A lone tryptophan, in a loop between a strand and a helix, marks this site on a DUF3783 domain-containing protein from Spirochaetales. The binder is a nanobody. Every structure here, and every gain or loss in binding, is a computed estimate rather than a measurement.

Target sequence, possibly one domain of the protein: MGNKEKPAVNGDPVVLLHGFDGDALMAVVRAVKSAAGEAGIDPGSIAFTTTTPTNLEWKIKALIREVRKEHEYFQENEGKQSG

Starting nanobody: EVQLVESGGGLVQPGGSLRLSCAASGFTLRFYLVSWVRQAPGKGLEWIGEIDTLGNTNYNPSLKSLVTISRDNSKNTLYLQMNSLRAEDTATYYCTAERSLLTIGGDYMDYWGQGTTVTVSS

Predicted complex (target, then binder):
Amino acid sequence: MGNKEKPAVNGDPVVLLHGFDGDALMAVVRAVKSAAGEAGIDPGSIAFTTTTPTNLEWKIKALIREVRKEHEYFQENEGKQSG
Amino acid sequence: EVQLVESGGGLVQPGGSLRLSCAASGFTLRFYLVSWVRQAPGKGLEWIGEIDTLGNTNYNPSLKSLVTISRDNSKNTLYLQMNSLRAEDTATYYCTAERSLLTIGGDYMDYWGQGTTVTVSS
């Protein structure tokens, strides 16, 4: 079965978190990164973001695009994935 | 080194206009929610407005007719245009930048400029 449909947007993962803060937020992020690593996904490729009053007004496509651009920029310019 | 530097303040007569600039160095404003805030002498901080990474603006309703916020990412600079100035607009004006993201292990700091003073006096 030859399915040649165009793939989804760039394919690198985004995790959007709503309603977490402080230590709970960081615990969830660490758990996702750990599970991703065990599944063969580079944990550093995952862009994490939280909702804010501003980005809640954005279309989801725009939010994903902005989060990916920012993540990739800081990886290229900061040298650290957690930084 | 990371800095936000405001400029363009000074003495202006009532009814006048003024454009403030906020230049960022050591980081790009492209991915920041950026805002203007002011503090009149003896008063608390008053939020003026913000511009997000998509260019959408939100303003303090009491100031909306007075001010316009814009950004020029190619110059890494935020602007505040103020019109029809009044004596009560006398204040120190600050720009701020904050990221809209939390990442694992990241340090998220608000950046604040040192301020530029606007005096509206006849």
């Amino acid at each position: 079965m030859g399915n040649k449909e165009k793939p989804a947007v760039n394919g690198d993962p985004v995790v959007l978190l709503h309603g977490f803060d402080g230590d709970a937020l960081m615990a969830v992020v660490r758990a996702v990164k750990s599970a991703a690593g065990e599944a063969g996904i580079d944990p550093g490729s995952i862009a994490f973001t939280t909702t804010t009053p501003t980005n809640l007004e954005w279309k989801i496509k725009a939010l994903i695009r902005e989060v990916r651009k920012e993540h990739e920029y800081f990886q290229e310019n900061e040298g650290k994935q957690s930084g | 080194e990371v800095q936000l530097v405001e400029s363009g303040g000074g003495l202006v007569q009532p009814g006048g206009s003024l454009r403030l600039s906020c230049a960022a160095s050591g980081f790009t404003l492209r991915f920041y929610l950026v805002s203007w805030v002011r503090q009149a002498p003896g008063k608390g901080l008053e939020w003026i407005g913000e511009i997000d990474t998509l260019g959408n603006t939100n303003y303090n309703p009491s100031l909306k007719s007075l001010v316009t916020i814009s950004r020029d990412n190619s110059k890494n600079t935020l602007y505040l245009q103020m019109n029809s100035l009044r004596a009560e607009d006398t204040a120190t004006y600050y720009c701020t930048a904050e990221r809209s993201l939390l990442t694992i292990g990241g340090d998220y700091m608000d950046y604040w400029g040192q301020g530029t003073t606007v005096t509206v006096s006849s």

Numbering runs sequentially along each chain, not by an antibody scheme. Edits are always in the binder, and the residues it touches are always the target's.

The first mutant is Y32W/L101F. The binder's Tyr32, in CDR1, grazes Phe74, while its Leu101, in CDR3, rests on Val67 and Glu70 of the helix. Computed binding goes down from the start, with no reliable pose. The larger rings may not fit against the helix.

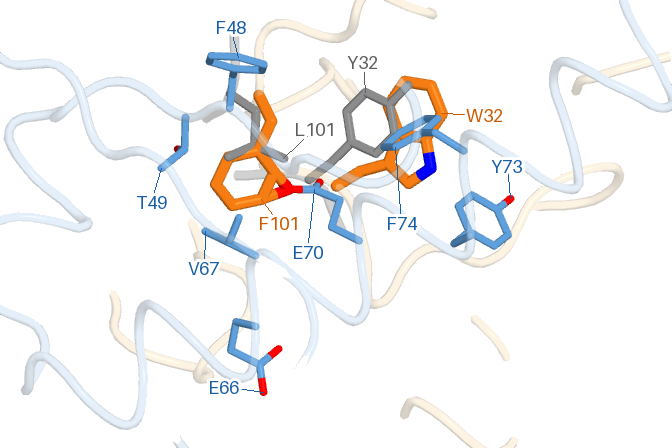
Y32W and L101F near Val67, Glu70 and Phe74, with old side chains gray, new ones orange and target residues blue. Throughout, dashed lines are the polar contacts of just the one model drawn; a bond that most other predictions lack is treated as absent in the text.

L54W/G105R replaces a CDR2 leucine lying against Trp58 and Glu66, and a CDR3 glycine with no lasting contact. This is a poorer predicted binder than the start. Its placement is uncertain, and either bulk or added charge could be responsible.

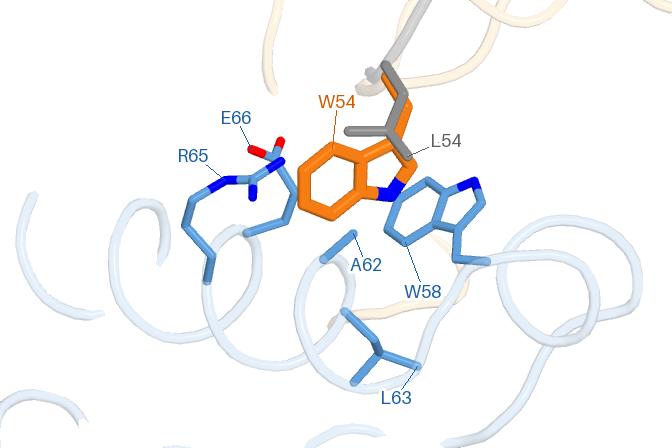
L54W laid onto the earlier pose, beside the target's Trp58 and Glu66.

L54Y/L102Y changes the same leucine and another, in CDR3, that touches Thr50. The pair is predicted to be damaging, so the start remains the running best. No dependable pose emerges, though tyrosine may be too large for one of these spots.

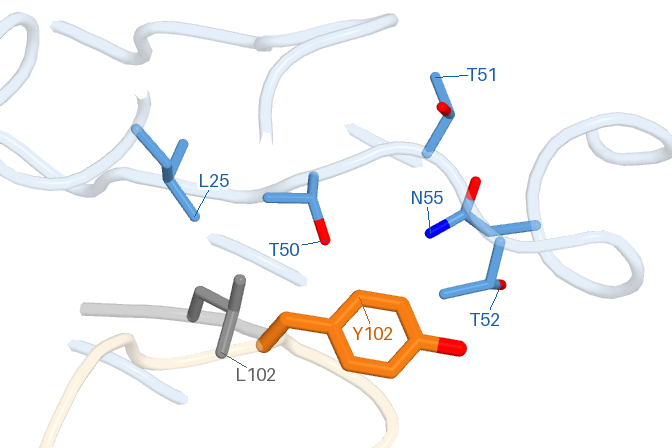
L102Y laid onto the earlier pose, near the target's Leu25, Thr50 and Asn55.

T103S/G106W alters a CDR3 threonine that brushes Phe48 and a glycine with no steady partner. Computed binding goes up, making this the running best. The binder's Ser103 hydrogen-bonds to Glu70, and its Ile104 gains a backbone pairing with Phe48. Its Trp106 hydrogen-bonds to His71 and lies against His71, Phe74, Gln75 and Lys80. Covering this surface with an indole plausibly helps, but the two edits share the credit.

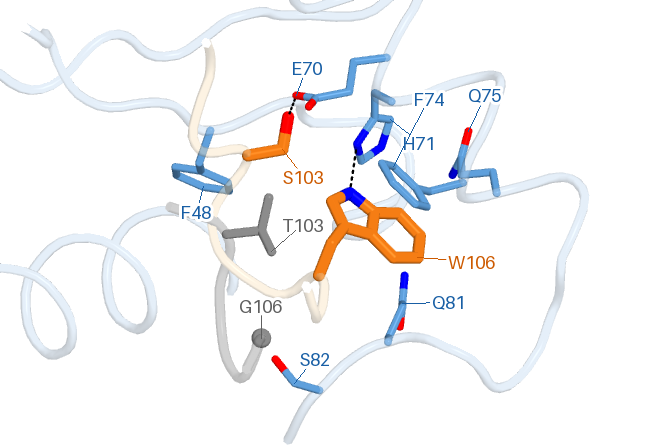
T103S and G106W with the target's Glu70, His71, Phe74 and Gln75.

T28P/L101K/S103T/W106G reverses both edits. It also replaces a CDR1 threonine on Tyr73 and a leucine now nestled among Asn55, Trp58, Glu66, Val67 and Glu70. Computed binding goes down sharply, and the pose is unresolved. Losing the indole and putting a charge in a packed position may both contribute.

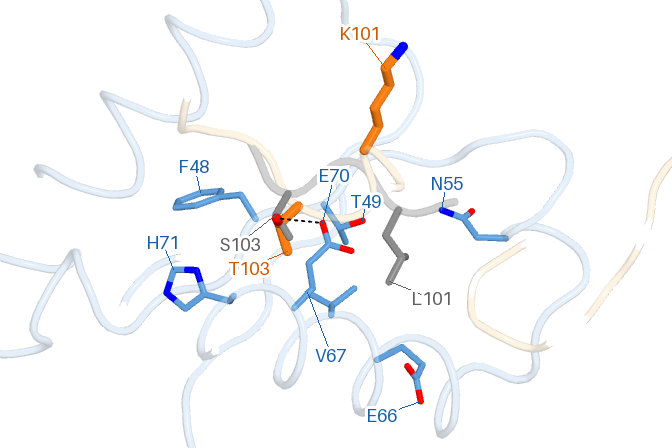
S103T and L101K near the target's Glu66, Val67 and Glu70.

In L54N/S100G, the outgoing leucine touches Trp58, Ala62 and Glu66, and the CDR3 serine makes a backbone hydrogen bond to Thr52. The mutant is a far poorer predicted binder than the running best. Without a trustworthy pose, reduced packing and a looser loop are only guesses.

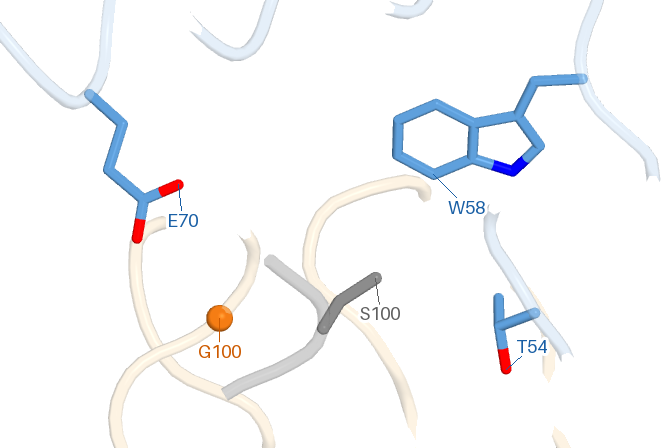
S100G with the target's Thr54, Trp58 and Glu70.

T28L/L54N exchanges that leucine again, along with the threonine on Tyr73. This is predicted to be strongly damaging, and the binder cannot be placed with confidence. L54N is common to both recent losses, hinting that this arrangement relies on the leucine's hydrophobic packing.

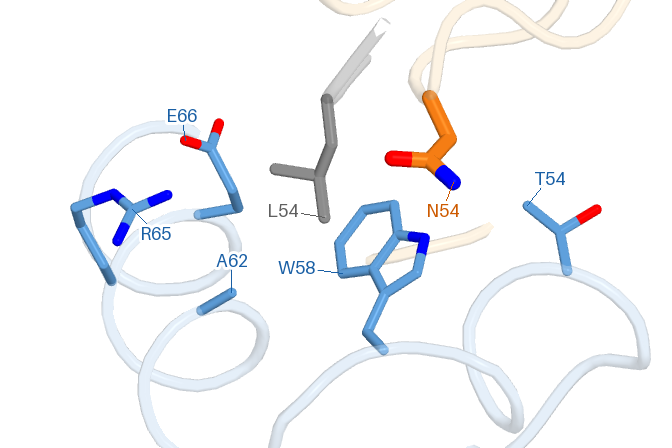
L54N beside the target's Trp58, Ala62 and Glu66.

D52Y/L54W/G105L/D107Y replaces a CDR2 aspartate that touches Thr54 and hydrogen-bonds to Trp58, the leucine on Trp58, a free glycine, and a CDR3 aspartate against Ser82. Computed binding goes down steeply. There is no clear pose, but four larger side chains could crowd the interface while removing a polar anchor.

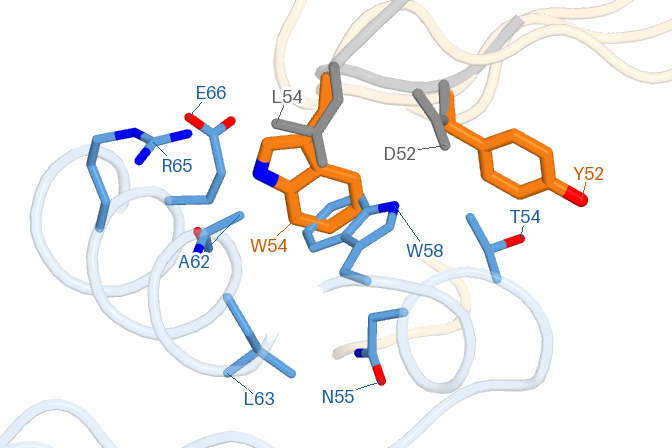
D52Y and L54W laid onto the earlier pose, around the target's Thr54, Trp58 and Glu66.

T53R/D107G swaps a CDR2 threonine hydrogen-bonded to Glu66 and the aspartate on Ser82. The result is a poorer predicted binder. Arginine could in principle pair with the glutamate, but no reliable pose shows this or explains the loss.

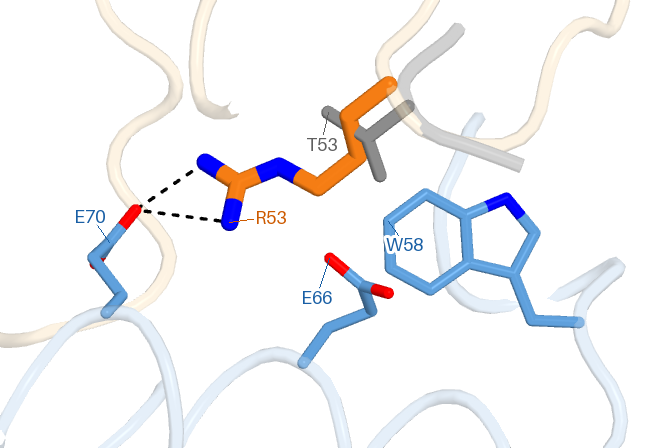
T53R near the target's Trp58, Glu66 and Glu70.

S100G/L101K changes the serine bonded to Thr52 and the leucine packed between Trp58 and the helix. The pair is predicted to be advantageous and becomes the running best. The pose shifts, and both new residues only skim Glu70, with the glycine also brushing Phe74. CDR2 loses its hydrogen bonds to Trp58 and Glu66, while CDR1 gains contacts with Tyr73 and Phe74. The binder's Leu102 now packs against Trp58, Glu66 and Val67. Each edit appeared earlier in a losing mutant, so perhaps together they let the loop rearrange, keeping the lysine unburied while the neighbouring leucine takes over.

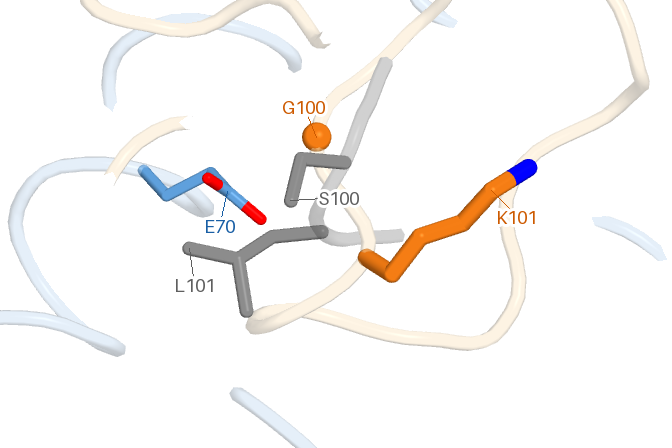
S100G and L101K near the target's Glu70, with the old binder laid onto the new pose.

F27S/L54I/L102N/S103H replaces a CDR1 phenylalanine grazing Tyr73, the CDR2 leucine on Trp58, the newly seated CDR3 leucine, and the serine now hydrogen-bonded to Glu70 and His71. Computed binding goes down a long way. The pose moves again, with new hydrogen bonds from the binder's Ser27 to Tyr73, Asn102 to Thr49 and Thr50, and His103 to Glu70. These apparently cannot repay the lost leucine packing and the loss of its Tyr32 contacts with Tyr73 and Phe74.

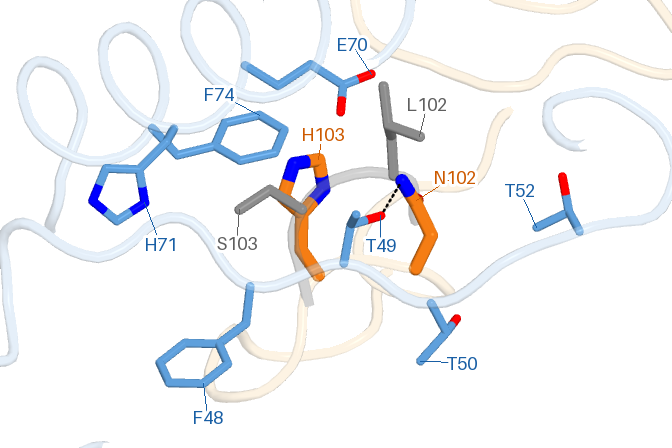
L102N and S103H with the target's Thr49, Thr50, Glu70 and Phe74.

T28L/L29I/L54N/D110E changes the threonine on Tyr73, the leucine on Trp58, and two residues without steady contacts, in CDR1 and CDR3. This is a better predicted binder, and all four edits carry forward. The binder's Leu28 keeps the packing and backbone hydrogen bond to Tyr73, and its Asn54 touches Thr54 as well as Trp58. T28L/L54N fared badly before, so the shifted pose or the two accompanying edits presumably make the difference.

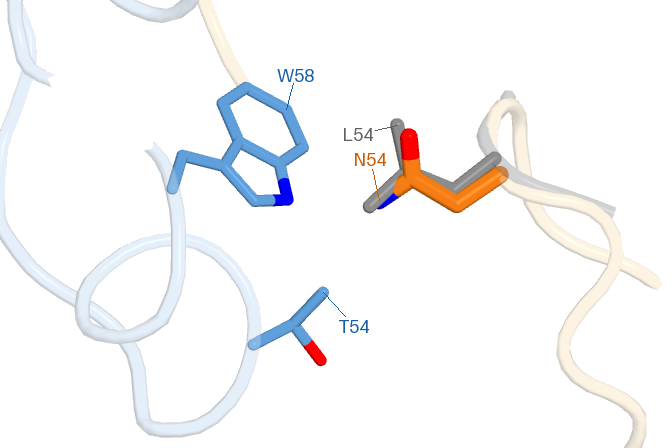
L54N beside the target's Thr54 and Trp58.

G100N/L102F/S103V/G105N alters four CDR3 residues: a glycine skimming Glu70 and Phe74, the leucine by Val67, the serine on Glu70 and His71, and a glycine whose backbone bonds to Ser82. The set is predicted to be severely damaging, with no credible pose. The loop may need flexible glycines and have little room for larger side chains.

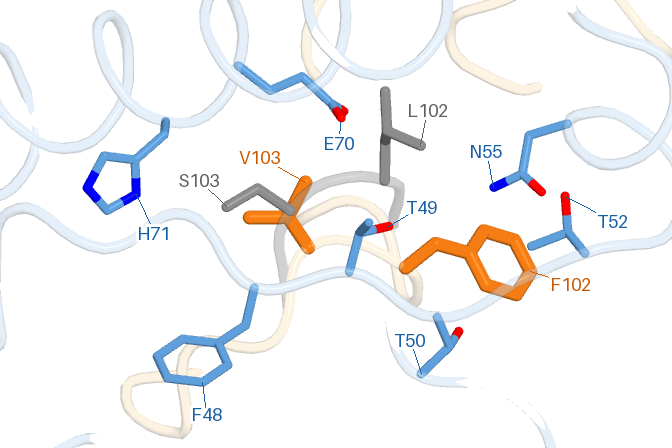
L102F and S103V near the target's Thr49, Glu70 and His71.

N54L/W106F exchanges the asparagine on Thr54 and Trp58 and the tryptophan spanning His71, Phe74, Gln75 and Gly79 through Gln81. Computed binding goes down markedly. Phenylalanine keeps the helix contacts but misses Gly79 and Lys80, and the binder's Asp107 loses its backbone pairing with Lys80. The smaller ring probably holds the target's tail less well, though N54L may contribute.

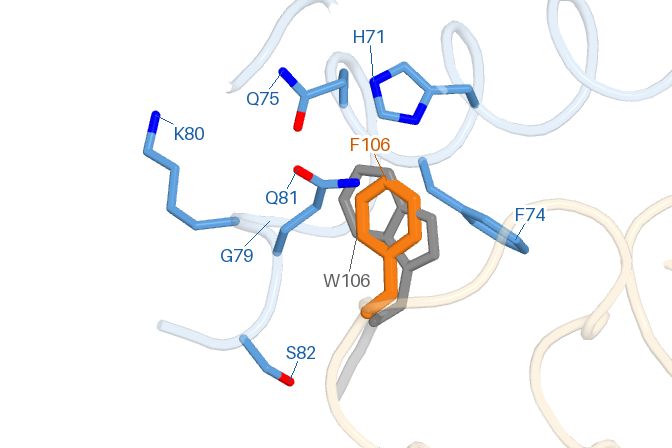
W106F among the target's His71, Phe74, Gln75 and Lys80.

S103T/Y111S replaces the serine bonded to Glu70 and His71, and a CDR3 tyrosine that touches and hydrogen-bonds to Glu78. The mutant is a much poorer predicted binder. The threonine bonds to Glu70 but leaves His71, and the new serine makes no steady contact. These losses seem to outweigh a new contact between the binder's Ile104 and the target's Thr50.

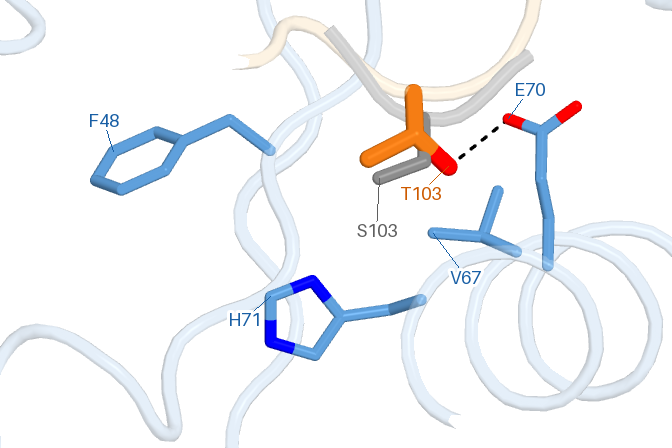
S103T with the target's Phe48, Val67, Glu70 and His71.

N56T/W106H changes a CDR2 asparagine that brushes Thr54 and the tryptophan bridging helix and tail. Computed binding goes down heavily. The threonine still only brushes Thr54, while the histidine retains just Phe74. The binder's Ser103 also loses its bond to His71, and its Gly105 those to Ser82. The missing indole is the likelier cause, since it appears to support these neighbouring contacts.

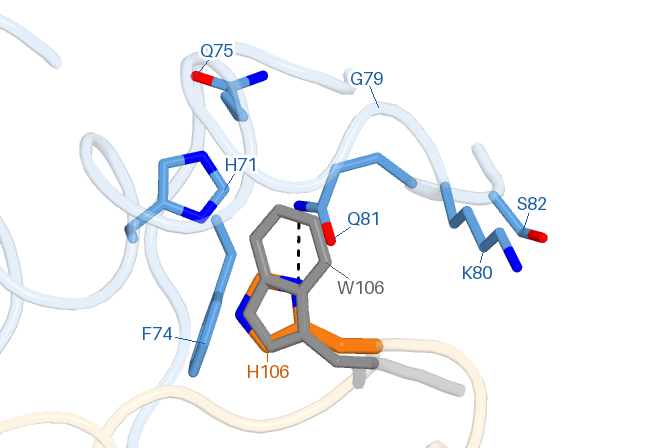
W106H near the target's His71, Phe74 and Ser82.

The best design overall is T28L/L29I/L54N/S100G/L101K/T103S/G106W/D110E. It is a far better predicted binder than the start, and its interface is modelled with moderate confidence.

Final sequence: EVQLVESGGGLVQPGGSLRLSCAASGFLIRFYLVSWVRQAPGKGLEWIGEIDTNGNTNYNPSLKSLVTISRDNSKNTLYLQMNSLRAEDTATYYCTAERGKLSIGWDYMEYWGQGTTVTVSS

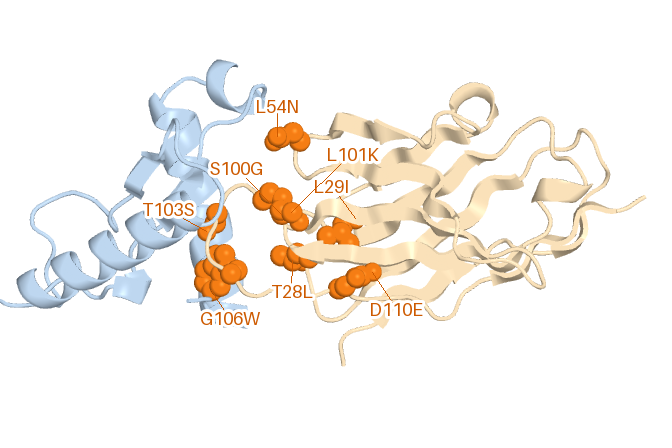
The final complex, with the target pale blue, the binder pale orange and side chains that differ from the start as orange spheres.

The predictions favor a binder whose CDR3 ties together the target's strand, helix and tail. That means leucine at binder position 102 against Trp58, Glu66 and Val67, a small serine at 103 bonding to Glu70 and His71, and isoleucine at 104 against Leu25, Phe48 and Thr49. Tryptophan at 106 reaches from helix to tail, flanked by backbone bonds from glycine at 105 and aspartate at 107. Around this core, the binder's aromatic Phe31 and Tyr32 cover Tyr73 and Phe74, its Tyr32 and Tyr111 hydrogen-bond to Glu78, and its Arg30 forms a salt bridge with Glu66.

The predictions disfavor mutants with smaller rings at binder position 106, aromatics at 54 or 102, a polar replacement at 102, or anything larger than serine at 103. All of these were tested alongside other edits, so individual blame is inferred. Asparagine at 54, glycine at 100 and lysine at 101 appear in both gains and losses, and are favored only in a suitable combination.